# Side-chain swaps in a nanobody against a dinitrogenase iron-molybdenum cofactor biosynthesis domain protein

The starting design is a 112-residue nanobody that lies along one strand of its target, a dinitrogenase iron-molybdenum cofactor biosynthesis domain-containing protein from Prolixibacteraceae. All structures here, and all judgments of whether a swap helps binding, come from computation rather than measurement.

Target sequence: MNITFALALNNNGIFEKKHFGDTDKFAIYTYENQELSFKEELKNTFKTMDEVQEHGSKKKGSAIISFLKEKGVSVLVSKQFGRNIKMVNQHFVPVIIAENDHNIAVEVLQKHMNWFKDELQNRKENYMLFHIKNGILKMHVKKD

Starting nanobody: EVQLVESGGGLVQAGGSLRLSCVASGIDLSKHQLAWYRQPPGNERDWVATIYKSKTNYADSVKGRFTVSRDNAKNTLYLQMNSLEPEDTATYYCWDWNSHIWGQGTLVTVSS

Predicted structure:
Amino acid sequence: MNITFALALNNNGIFEKKHFGDTDKFAIYTYENQELSFKEELKNTFKTMDEVQEHGSKKKGSAIISFLKEKGVSVLVSKQFGRNIKMVNQHFVPVIIAENDHNIAVEVLQKHMNWFKDELQNRKENYMLFHIKNGILKMHVKKD
Amino acid sequence: EVQLVESGGGLVQAGGSLRLSCVASGIDLSKHQLAWYRQPPGNERDWVATIYKSKTNYADSVKGRFTVSRDNAKNTLYLQMNSLEPEDTATYYCWDWNSHIWGQGTLVTVSS
């Protein structure tokens, strides 16, 4: 099973502390043949889209989602997703990660790969939210 | 001491070619994930190309013009740059993902 991860990073190569829409770039990793490896890095050209109004924030989120879907992304890893979590989890497995260091985070993601495999096998939308801190916690994304 | 040292940069006219080299010392690159980045003057560092095993990937702006390769016997990463354009003007860095070490950079200037 091949899985593509997008990691929401700032220009210093650490996870963006703001929500995924404010990230500078996405580091793309692919899980193939039981190995998670770096593929490419994509600029977030949507970062500067106007978010002042609620419709602007949804438009920015939708644009990023479409962009990442075109790249084959299945799992989106960020410090937070903001108000767009309900949109994100319709397209990607959302992962909130406590680790700031990009390199250590990749090792942590590989350690928990079976959780992401199971989620992608059991669902095609409405993915559960994963929190990785000392271990991994799986939770429903609340409906409003 | 682990080092990556780029060379091969310089001044070239638009349409020309250059080959960049990145030689590693103190570390064996043969099984590593390697990349080229570039930083245009006054701008942020941009990803250019990745090589891992037999797989290569390129930024859209260089695809078809640039080729990344490596020589494991010489512990060296290469970037062949053809059909150079003024917007390719940048300092080029090699990056070893596995060790997270950057080279010092080599400047490429493409004149129109």
């Amino acid at each position: 099973m091949n899985i593509t991860f997008a990691l929401a990073l700032n220009n210093n190569g650490i996870f963006e502390k703001k929500h995924f829409g404010d990230t500078d770039k996405f580091a793309i990793y692919t899980y193939e043949n039981q190995e998670l490896s770096f593929k490419e890095e994509l600029k977030n050209t949507f970062k500067t889209m106007d978010e002042v109004q609620e419709h602007g924030s949804k438009k920015k989120g939708s644009a990023i989602i479409s962009f990442l879907k075109e790249k084959g992304v299945s799992v989106l890893v960020s410090k937070q997703f903001g108000r767009n979590i309900k949109m994100v989890n319709q397209h990607f497995v959302p992962v909130i990660i406590a680790e700031n260091d990009h390199n250590i985070a990749v090792e942590v993601l590989q350690k928990h790969m079976n959780w992401f495999k199971d989620e992608l096998q059991n669902r095609k939308e409405n993915y559960m939210l994963f929190h990785i801190k000392n271990g991994i916690l799986k939770m429903h994304v609340k409906k409003d | 001491e682990v080092q990556l040292v780029e060379s091969g940069g310089g001044l070239v006219q638009a349409g020309g070619s250059l080959r960049l080299s990145c030689v590693a010392s103190g570390i064996d690159l043969s099984k590593h994930q390697l990349a080229w980045y570039r930083q245009p003057p006054g701008n942020e560092r941009d990803w250019v190309a990745t090589i891992y095993k037999s797989k290569t990937n390129y930024a859209d702006s260089v695809k078809g013009r640039f080729t990344v390769s490596r020589d494991n016997a010489k512990n060296t990463l290469y970037l062949q740059m053809n059909s150079l354009e003024p917007e390719d003007t940048a300092t080029y860095y090699c990056w070893d993902w596995n060790s997270h070490i950057w080279g010092q950079g080599t400047l490429v200037t493409v004149s129109s």

Numbering runs sequentially along each chain and follows no antibody scheme. The binder's Trp47, Thr50, Trp95 and Trp97 gather around target Phe38. From the framework, Tyr37 hydrogen-bonds to target Glu41 and Asp46 forms a salt bridge with target Lys43. In CDR2, Tyr52 and Lys53 engage target Glu35, while His100 in CDR3 reaches target Asn103.

Each trial is built on and compared with the reference, the leading design at that point.

## Trial 1: T50G/Y52F

The predicted effect of T50G/Y52F on binding is strongly unfavorable. In the reference, binder Thr50 rests against target Phe38 and hydrogen-bonds to the Lys39 backbone, while binder Tyr52 hydrogen-bonds to target Glu35. The variant cannot be placed reliably on the target. Glycine removes a side chain and phenylalanine removes a hydroxyl, so either loss could be responsible. The starting design remains the reference.

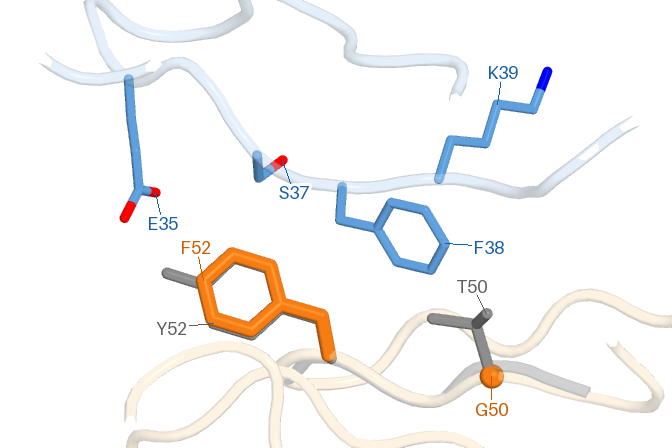
T50G/Y52F laid onto the earlier pose near target Glu35, Ser37, Phe38 and Lys39, with old side chains gray, new ones orange and target residues blue. These views use one predicted model apiece and draw its polar contacts as dashes; the text counts only contacts that most of the models share.

## Trial 2: T50I/N57L

In brief, T50I/N57L is predicted to be far worse. Both swaps make CDR2 more hydrophobic where it meets target Phe38 and Lys39, and no dependable binding mode emerges. The edge of a strand exposes polar backbone groups, which isoleucine and leucine might cover without satisfying. Neither swap is kept.

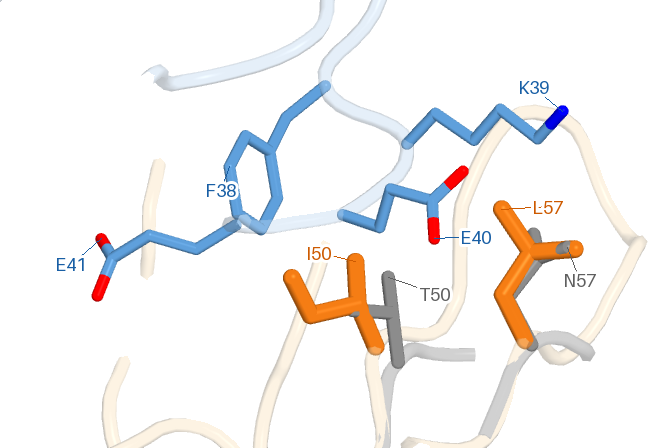
T50I/N57L laid onto the earlier pose beside target residues Phe38 through Glu41.

## Trial 3: Y52Q/N57T

Within the binder, the Y52Q/N57T change increases predicted affinity for the target. Gln52 gives up the tyrosine's hydrogen bond to target Glu35 and makes one to the Phe38 backbone. Thr57 leans on target Lys39, as the asparagine did.

The whole binder also shifts. Its Gln33 leaves target Ser37 and the Phe38 backbone to hydrogen-bond with Tyr29, and its Glu44 leaves target Asn11. Binder Tyr37 and Lys55 gain hydrogen bonds to target Lys25 and Ser37, respectively. The benefit may lie in this reseating as much as in either side chain. The pair becomes part of the reference.

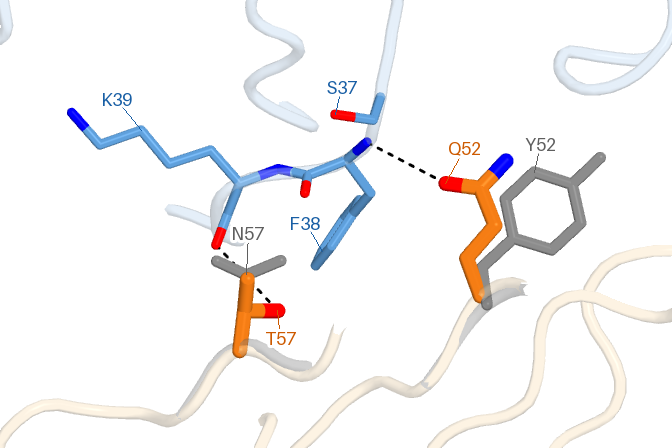
Y52Q/N57T near target Ser37, Phe38 and Lys39, with the old binder laid onto the new pose.

## Trial 4: D28I/T57N

For the D28I/T57N variant, the computed verdict is inconsequential. Binder position 28, in CDR1, makes no lasting contact as either residue, and the restored Asn57 still lies against target Lys39. This hints that Gln52 matters more than Thr57 in the previous gain, although the accompanying swap clouds the comparison. The reference is unchanged.

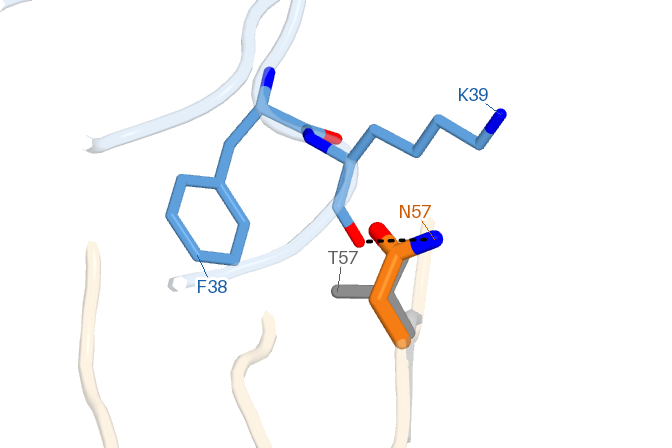
T57N beside target Phe38 and Lys39.

## Trial 5: Q33I

Q33I comes out as strongly unfavorable for predicted binding. Gln33 in the binder's CDR1 hydrogen-bonds to target Tyr29, and with isoleucine there the complex no longer has a trustworthy model. Isoleucine lacks the amide and branches close to the backbone, so either polarity or shape could be at fault. Gln33 stays.

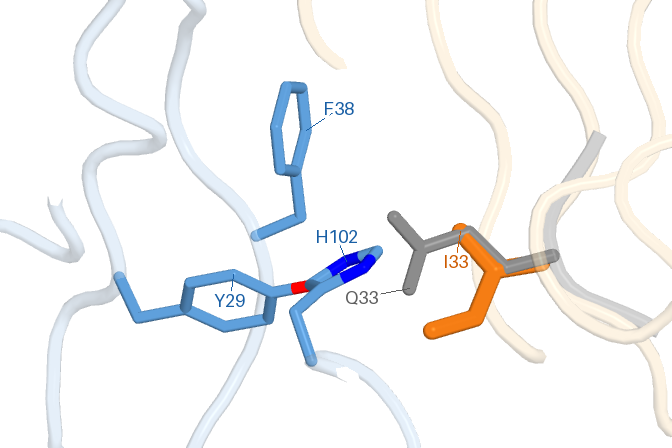
Q33I near target Tyr29, Phe38 and His102.

## Trial 6: T50N

In a word, the prediction for T50N is better. Binder position 50 touches target Phe38 before and after, so its own contacts do not explain the gain. The differences appear elsewhere: binder Lys55 settles against target Ser37, and binder Asn98 gains a hydrogen bond to target Asn103. The small, flat amide may let the surrounding loops sit more closely. Asn50 is carried forward.

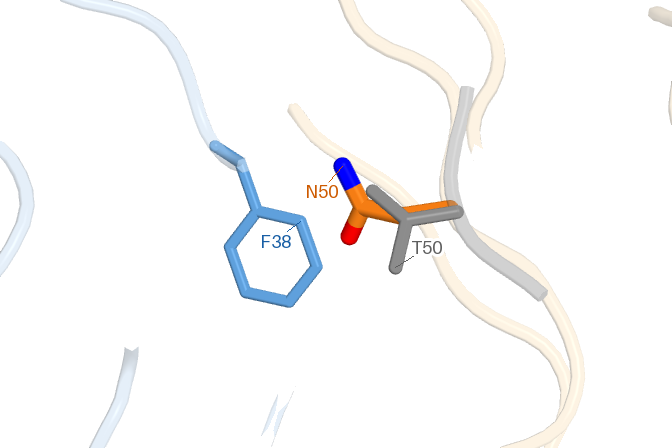
T50N next to target Phe38.

## Trial 7: D28I

The D28I change leaves the binder's predicted affinity essentially unaltered. Neither aspartate nor isoleucine holds a contact with the target, which probably explains why trading a charge for a hydrophobe matters so little. The result also supports reading T57N as roughly neutral in trial 4. The reference keeps Asp28.

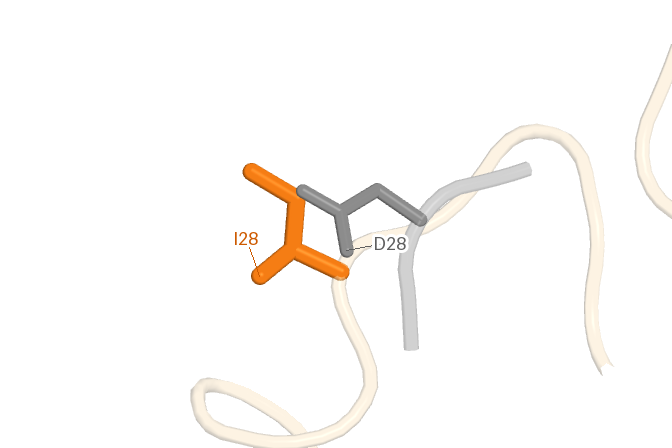
D28I, with no target residue near enough to be drawn.

## Trial 8: N50Q/K55D

N50Q/K55D is computed to be highly detrimental. In the reference, binder Asn50 meets target Phe38, and binder Lys55 both touches and hydrogen-bonds to target Ser37. The variant has no convincing placement. Glutamine may be too long for position 50, while aspartate shortens position 55 and puts a negative charge near a strand already rich in glutamate. The two effects cannot be separated, and both swaps are dropped.

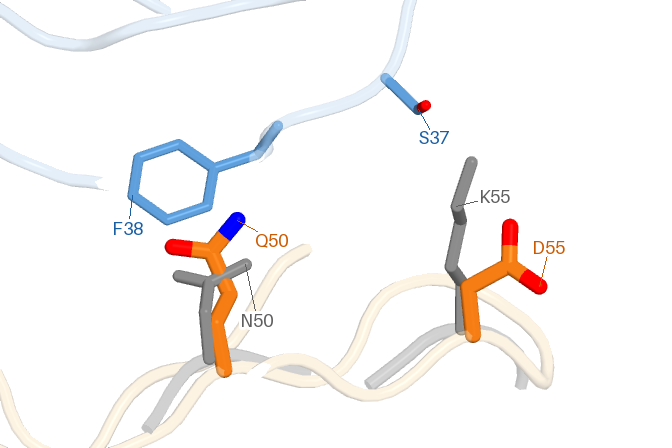
N50Q/K55D near target Ser37 and Phe38.

## Trial 9: N50Y/N98R

For binding to the target, N50Y/N98R is predicted to be very unfavorable. Two of the binder's asparagines, one against target Phe38 and one hydrogen-bonded to target Asn103, give way to much larger residues. Crowding is a plausible cause, but the model is too uncertain to show where it might occur. The reference stands.

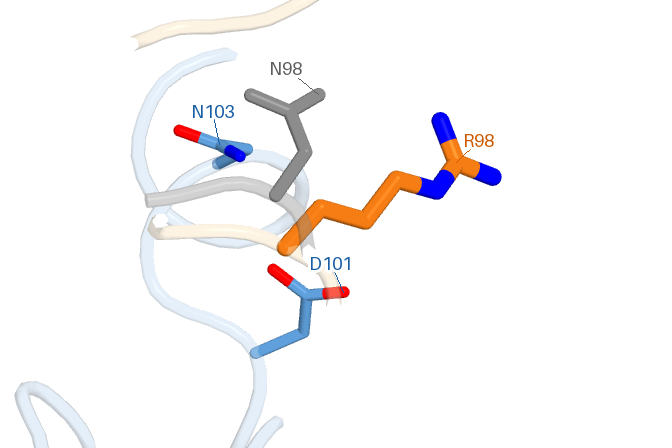
N98R near target Asp101 and Asn103.

## Trial 10: Q33M

The one-word summary of the Q33M prediction is neutral. Binder Met33 loses the hydrogen bond to target Tyr29 and instead lies against Phe38, apparently an even trade. This puts trial 5 in context, since position 33 can do without its amide. Glutamine and methionine are both long and flexible, which suggests that isoleucine's branched shape is the difficulty. Gln33 is retained.

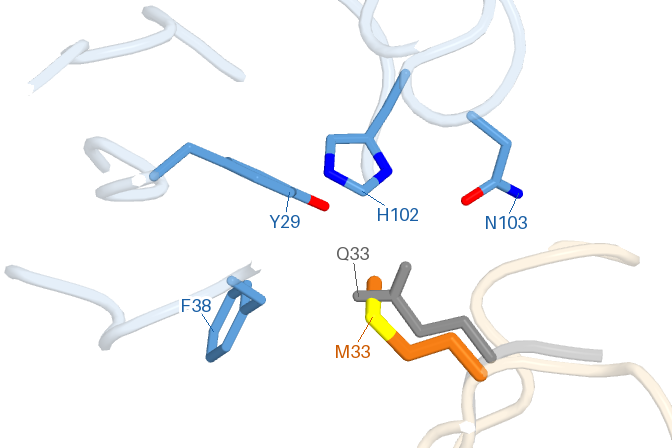
Q33M among target Tyr29, Phe38, His102 and Asn103.

## Trial 11: N50Y/T57V

The N50Y/T57V change sharply decreases the binder's predicted affinity. The swapped residues normally meet target Phe38 and Lys39, but this variant finds no reliable seat. Valine keeps threonine's shape while losing its hydroxyl, and tyrosine adds a large ring. Tyr50 is shared with trial 9, making it the likelier cause, though it is never tested alone. Neither swap is adopted.

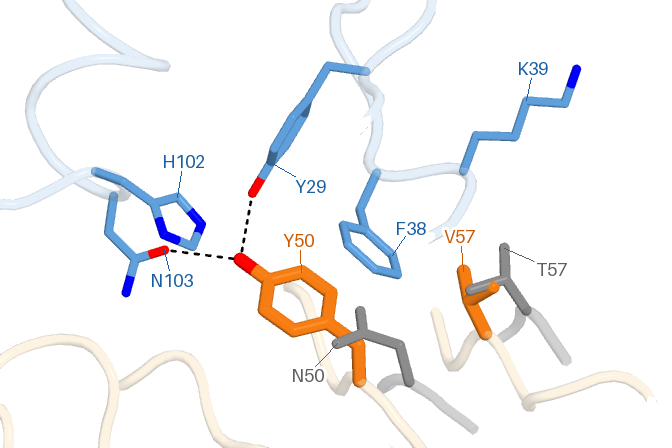
N50Y/T57V near target Tyr29, Phe38, Lys39, His102 and Asn103.

## Trial 12: L29I/H100Y

The computed verdict on L29I/H100Y is beneficial. In the current reference, binder His100 hydrogen-bonds to the backbone of target Asn12. Tyr100 instead spreads over target Gly13, Ile14 and Asp101, and hydrogen-bonds to Asp101, Asn103 and the His102 backbone. A larger ring with a polar tip seems well matched to this mix of nonpolar surface and hydrogen-bond partners.

Binder Trp97 also regains contact with target Phe38, while binder Trp95 leaves target Asn12 and binder Asn98 loses its bond to Asn103. Position 29 stays clear of the target as either residue, so the contacts point to Tyr100, although no variant isolates it. Both swaps enter the reference.

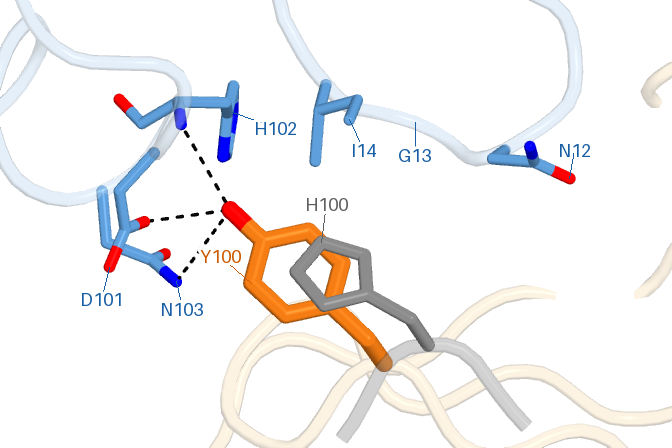
H100Y among target Asn12, Gly13, Ile14, Asp101, His102 and Asn103.

## Trial 13: N50S

N50S has a strongly unfavorable predicted effect. Binder Ser50 still touches target Phe38, but binder Trp97 loses its contact with that ring. Serine may be too small to support the cluster around Phe38. Together with the earlier variants, this suggests that position 50 needs a polar side chain within a narrow size range. Asn50 remains.

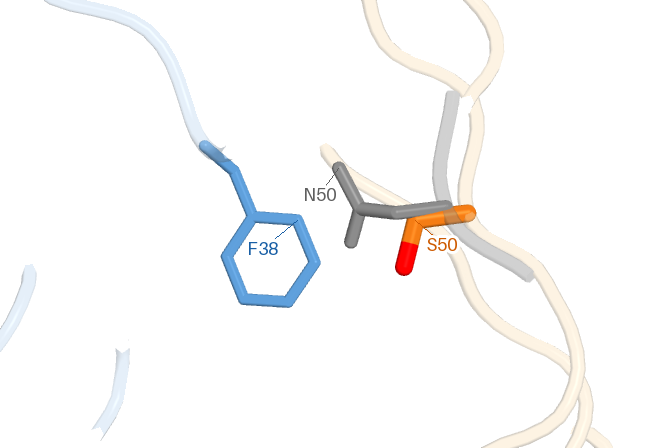
N50S next to target Phe38.

## Trial 14: Q52R/T57N

Summed up, Q52R/T57N is predicted to be much worse. Binder Gln52 by now only grazes target Ser37 and Phe38, whereas Arg52 forms a salt bridge with Glu35. Asn57 keeps the threonine's contact and backbone hydrogen bond with target Lys39, and adds contact with Phe38.

These look like local gains, but in CDR3, Trp97 loses target Phe38 and Tyr100 loses its hydrogen bond to target Asn103. The altered CDR2 may hold the binder in a position that suits CDR3 less well. The pair is set aside.

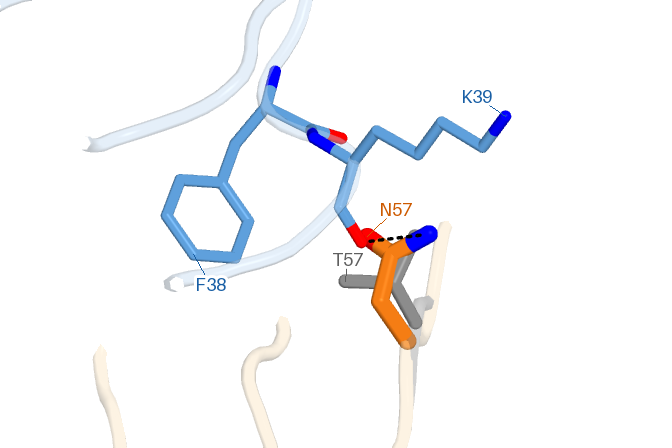
T57N beside target Phe38 and Lys39.

## Trial 15: N98L/Y100H

Within the binder, N98L/Y100H greatly lowers expected affinity. Leu98 rests against target Asn103, which the asparagine only brushed. His100 returns to the target's Asn12 backbone, giving up the tyrosine's contacts with Gly13, Ile14 and Asp101 through Asn103. That loss fits the reading of trial 12, though leucine beside a polar residue could also contribute. The reference keeps Asn98 and Tyr100.

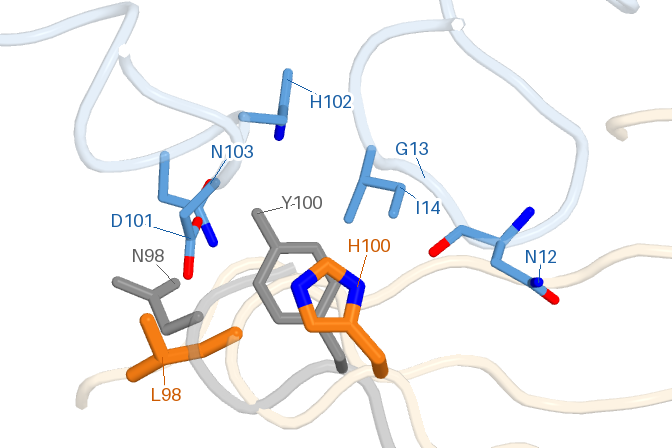
N98L/Y100H among target Asn12, Gly13, Ile14, Asp101, His102 and Asn103.

## Trial 16: Q52Y/T57N

The Q52Y/T57N variant is computed to be severely detrimental. It undoes trial 3, yet binder Tyr52 does not recover its original bond to target Glu35 or hold any other contact. Binder Asn57 touches target Phe38 and Lys39, with the backbone hydrogen bond moving from Lys39 to Phe38.

As in trial 14, binder Trp97 loses target Phe38 and binder Tyr100 loses its bond to Asn103. Both variants combine Asn57 with a bulkier residue at 52. Asn57 is tolerated alongside Gln52 in trial 4, so bulk is the more likely problem, unless Thr57 has since become important. Neither swap is kept.

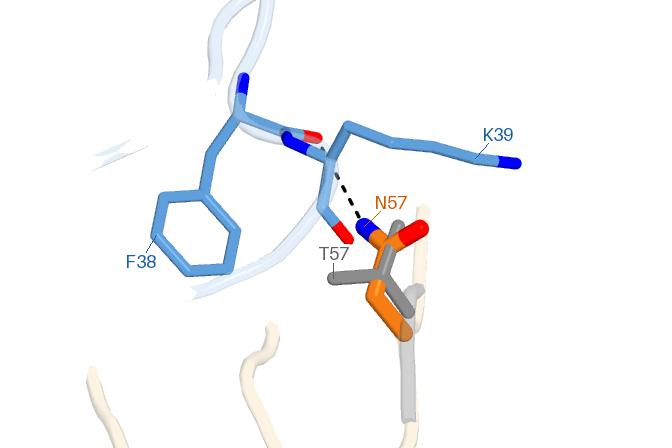
T57N next to target Phe38 and Lys39.

## What the target wants from a binder

The best design comes from trial 12. It carries L29I/T50N/Y52Q/N57T/H100Y and is predicted to bind far better than the start, with a confidently modelled interface.

Final nanobody: EVQLVESGGGLVQAGGSLRLSCVASGIDISKHQLAWYRQPPGNERDWVANIQKSKTTYADSVKGRFTVSRDNAKNTLYLQMNSLEPEDTATYYCWDWNSYIWGQGTLVTVSS

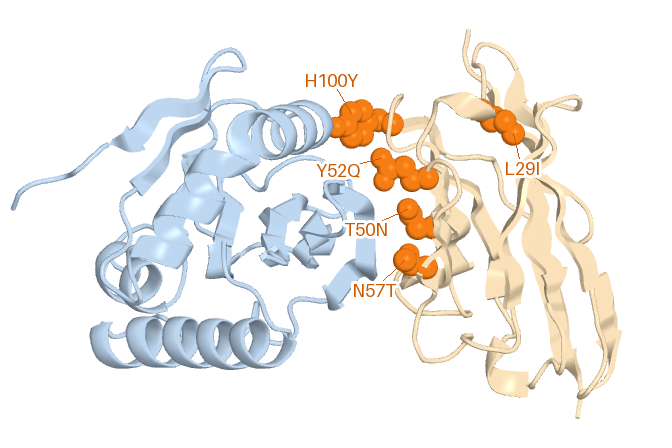
The final complex, with the target pale blue, the binder pale orange and the side chains that differ from the start shown as orange spheres.

The predictions favor a binder that surrounds target Phe38 with Trp47, Asn50 and Trp97. Position 50 does best with asparagine and accepts threonine. Serine is strongly disfavored, as is every paired swap that puts glycine, isoleucine, glutamine or tyrosine there.

In CDR3, they favor large aromatic side chains. Trp97 covers target Leu9, Gly13, Phe38 and His102, while Tyr100 combines surface contact with hydrogen bonds to target Asp101 through Asn103.

Along the strand, polar residues are preferred: Gln52, Lys55 at target Ser37, and Thr57 at the target's Lys39 backbone. Binder Tyr37 bonds to target Glu41, and binder Asp46 and Lys53 form salt bridges with target Lys43 and Glu35, though these positions are never varied. Position 33 suits a flexible glutamine or methionine, and position 28 appears to matter little.

The predictions argue against isoleucine at 33 and, less directly, against bulk at 50 or 52 and acid at 55. An added contact in CDR2, even a salt bridge, is unlikely to pay if it loosens CDR3's hold on target Phe38 and Asn103.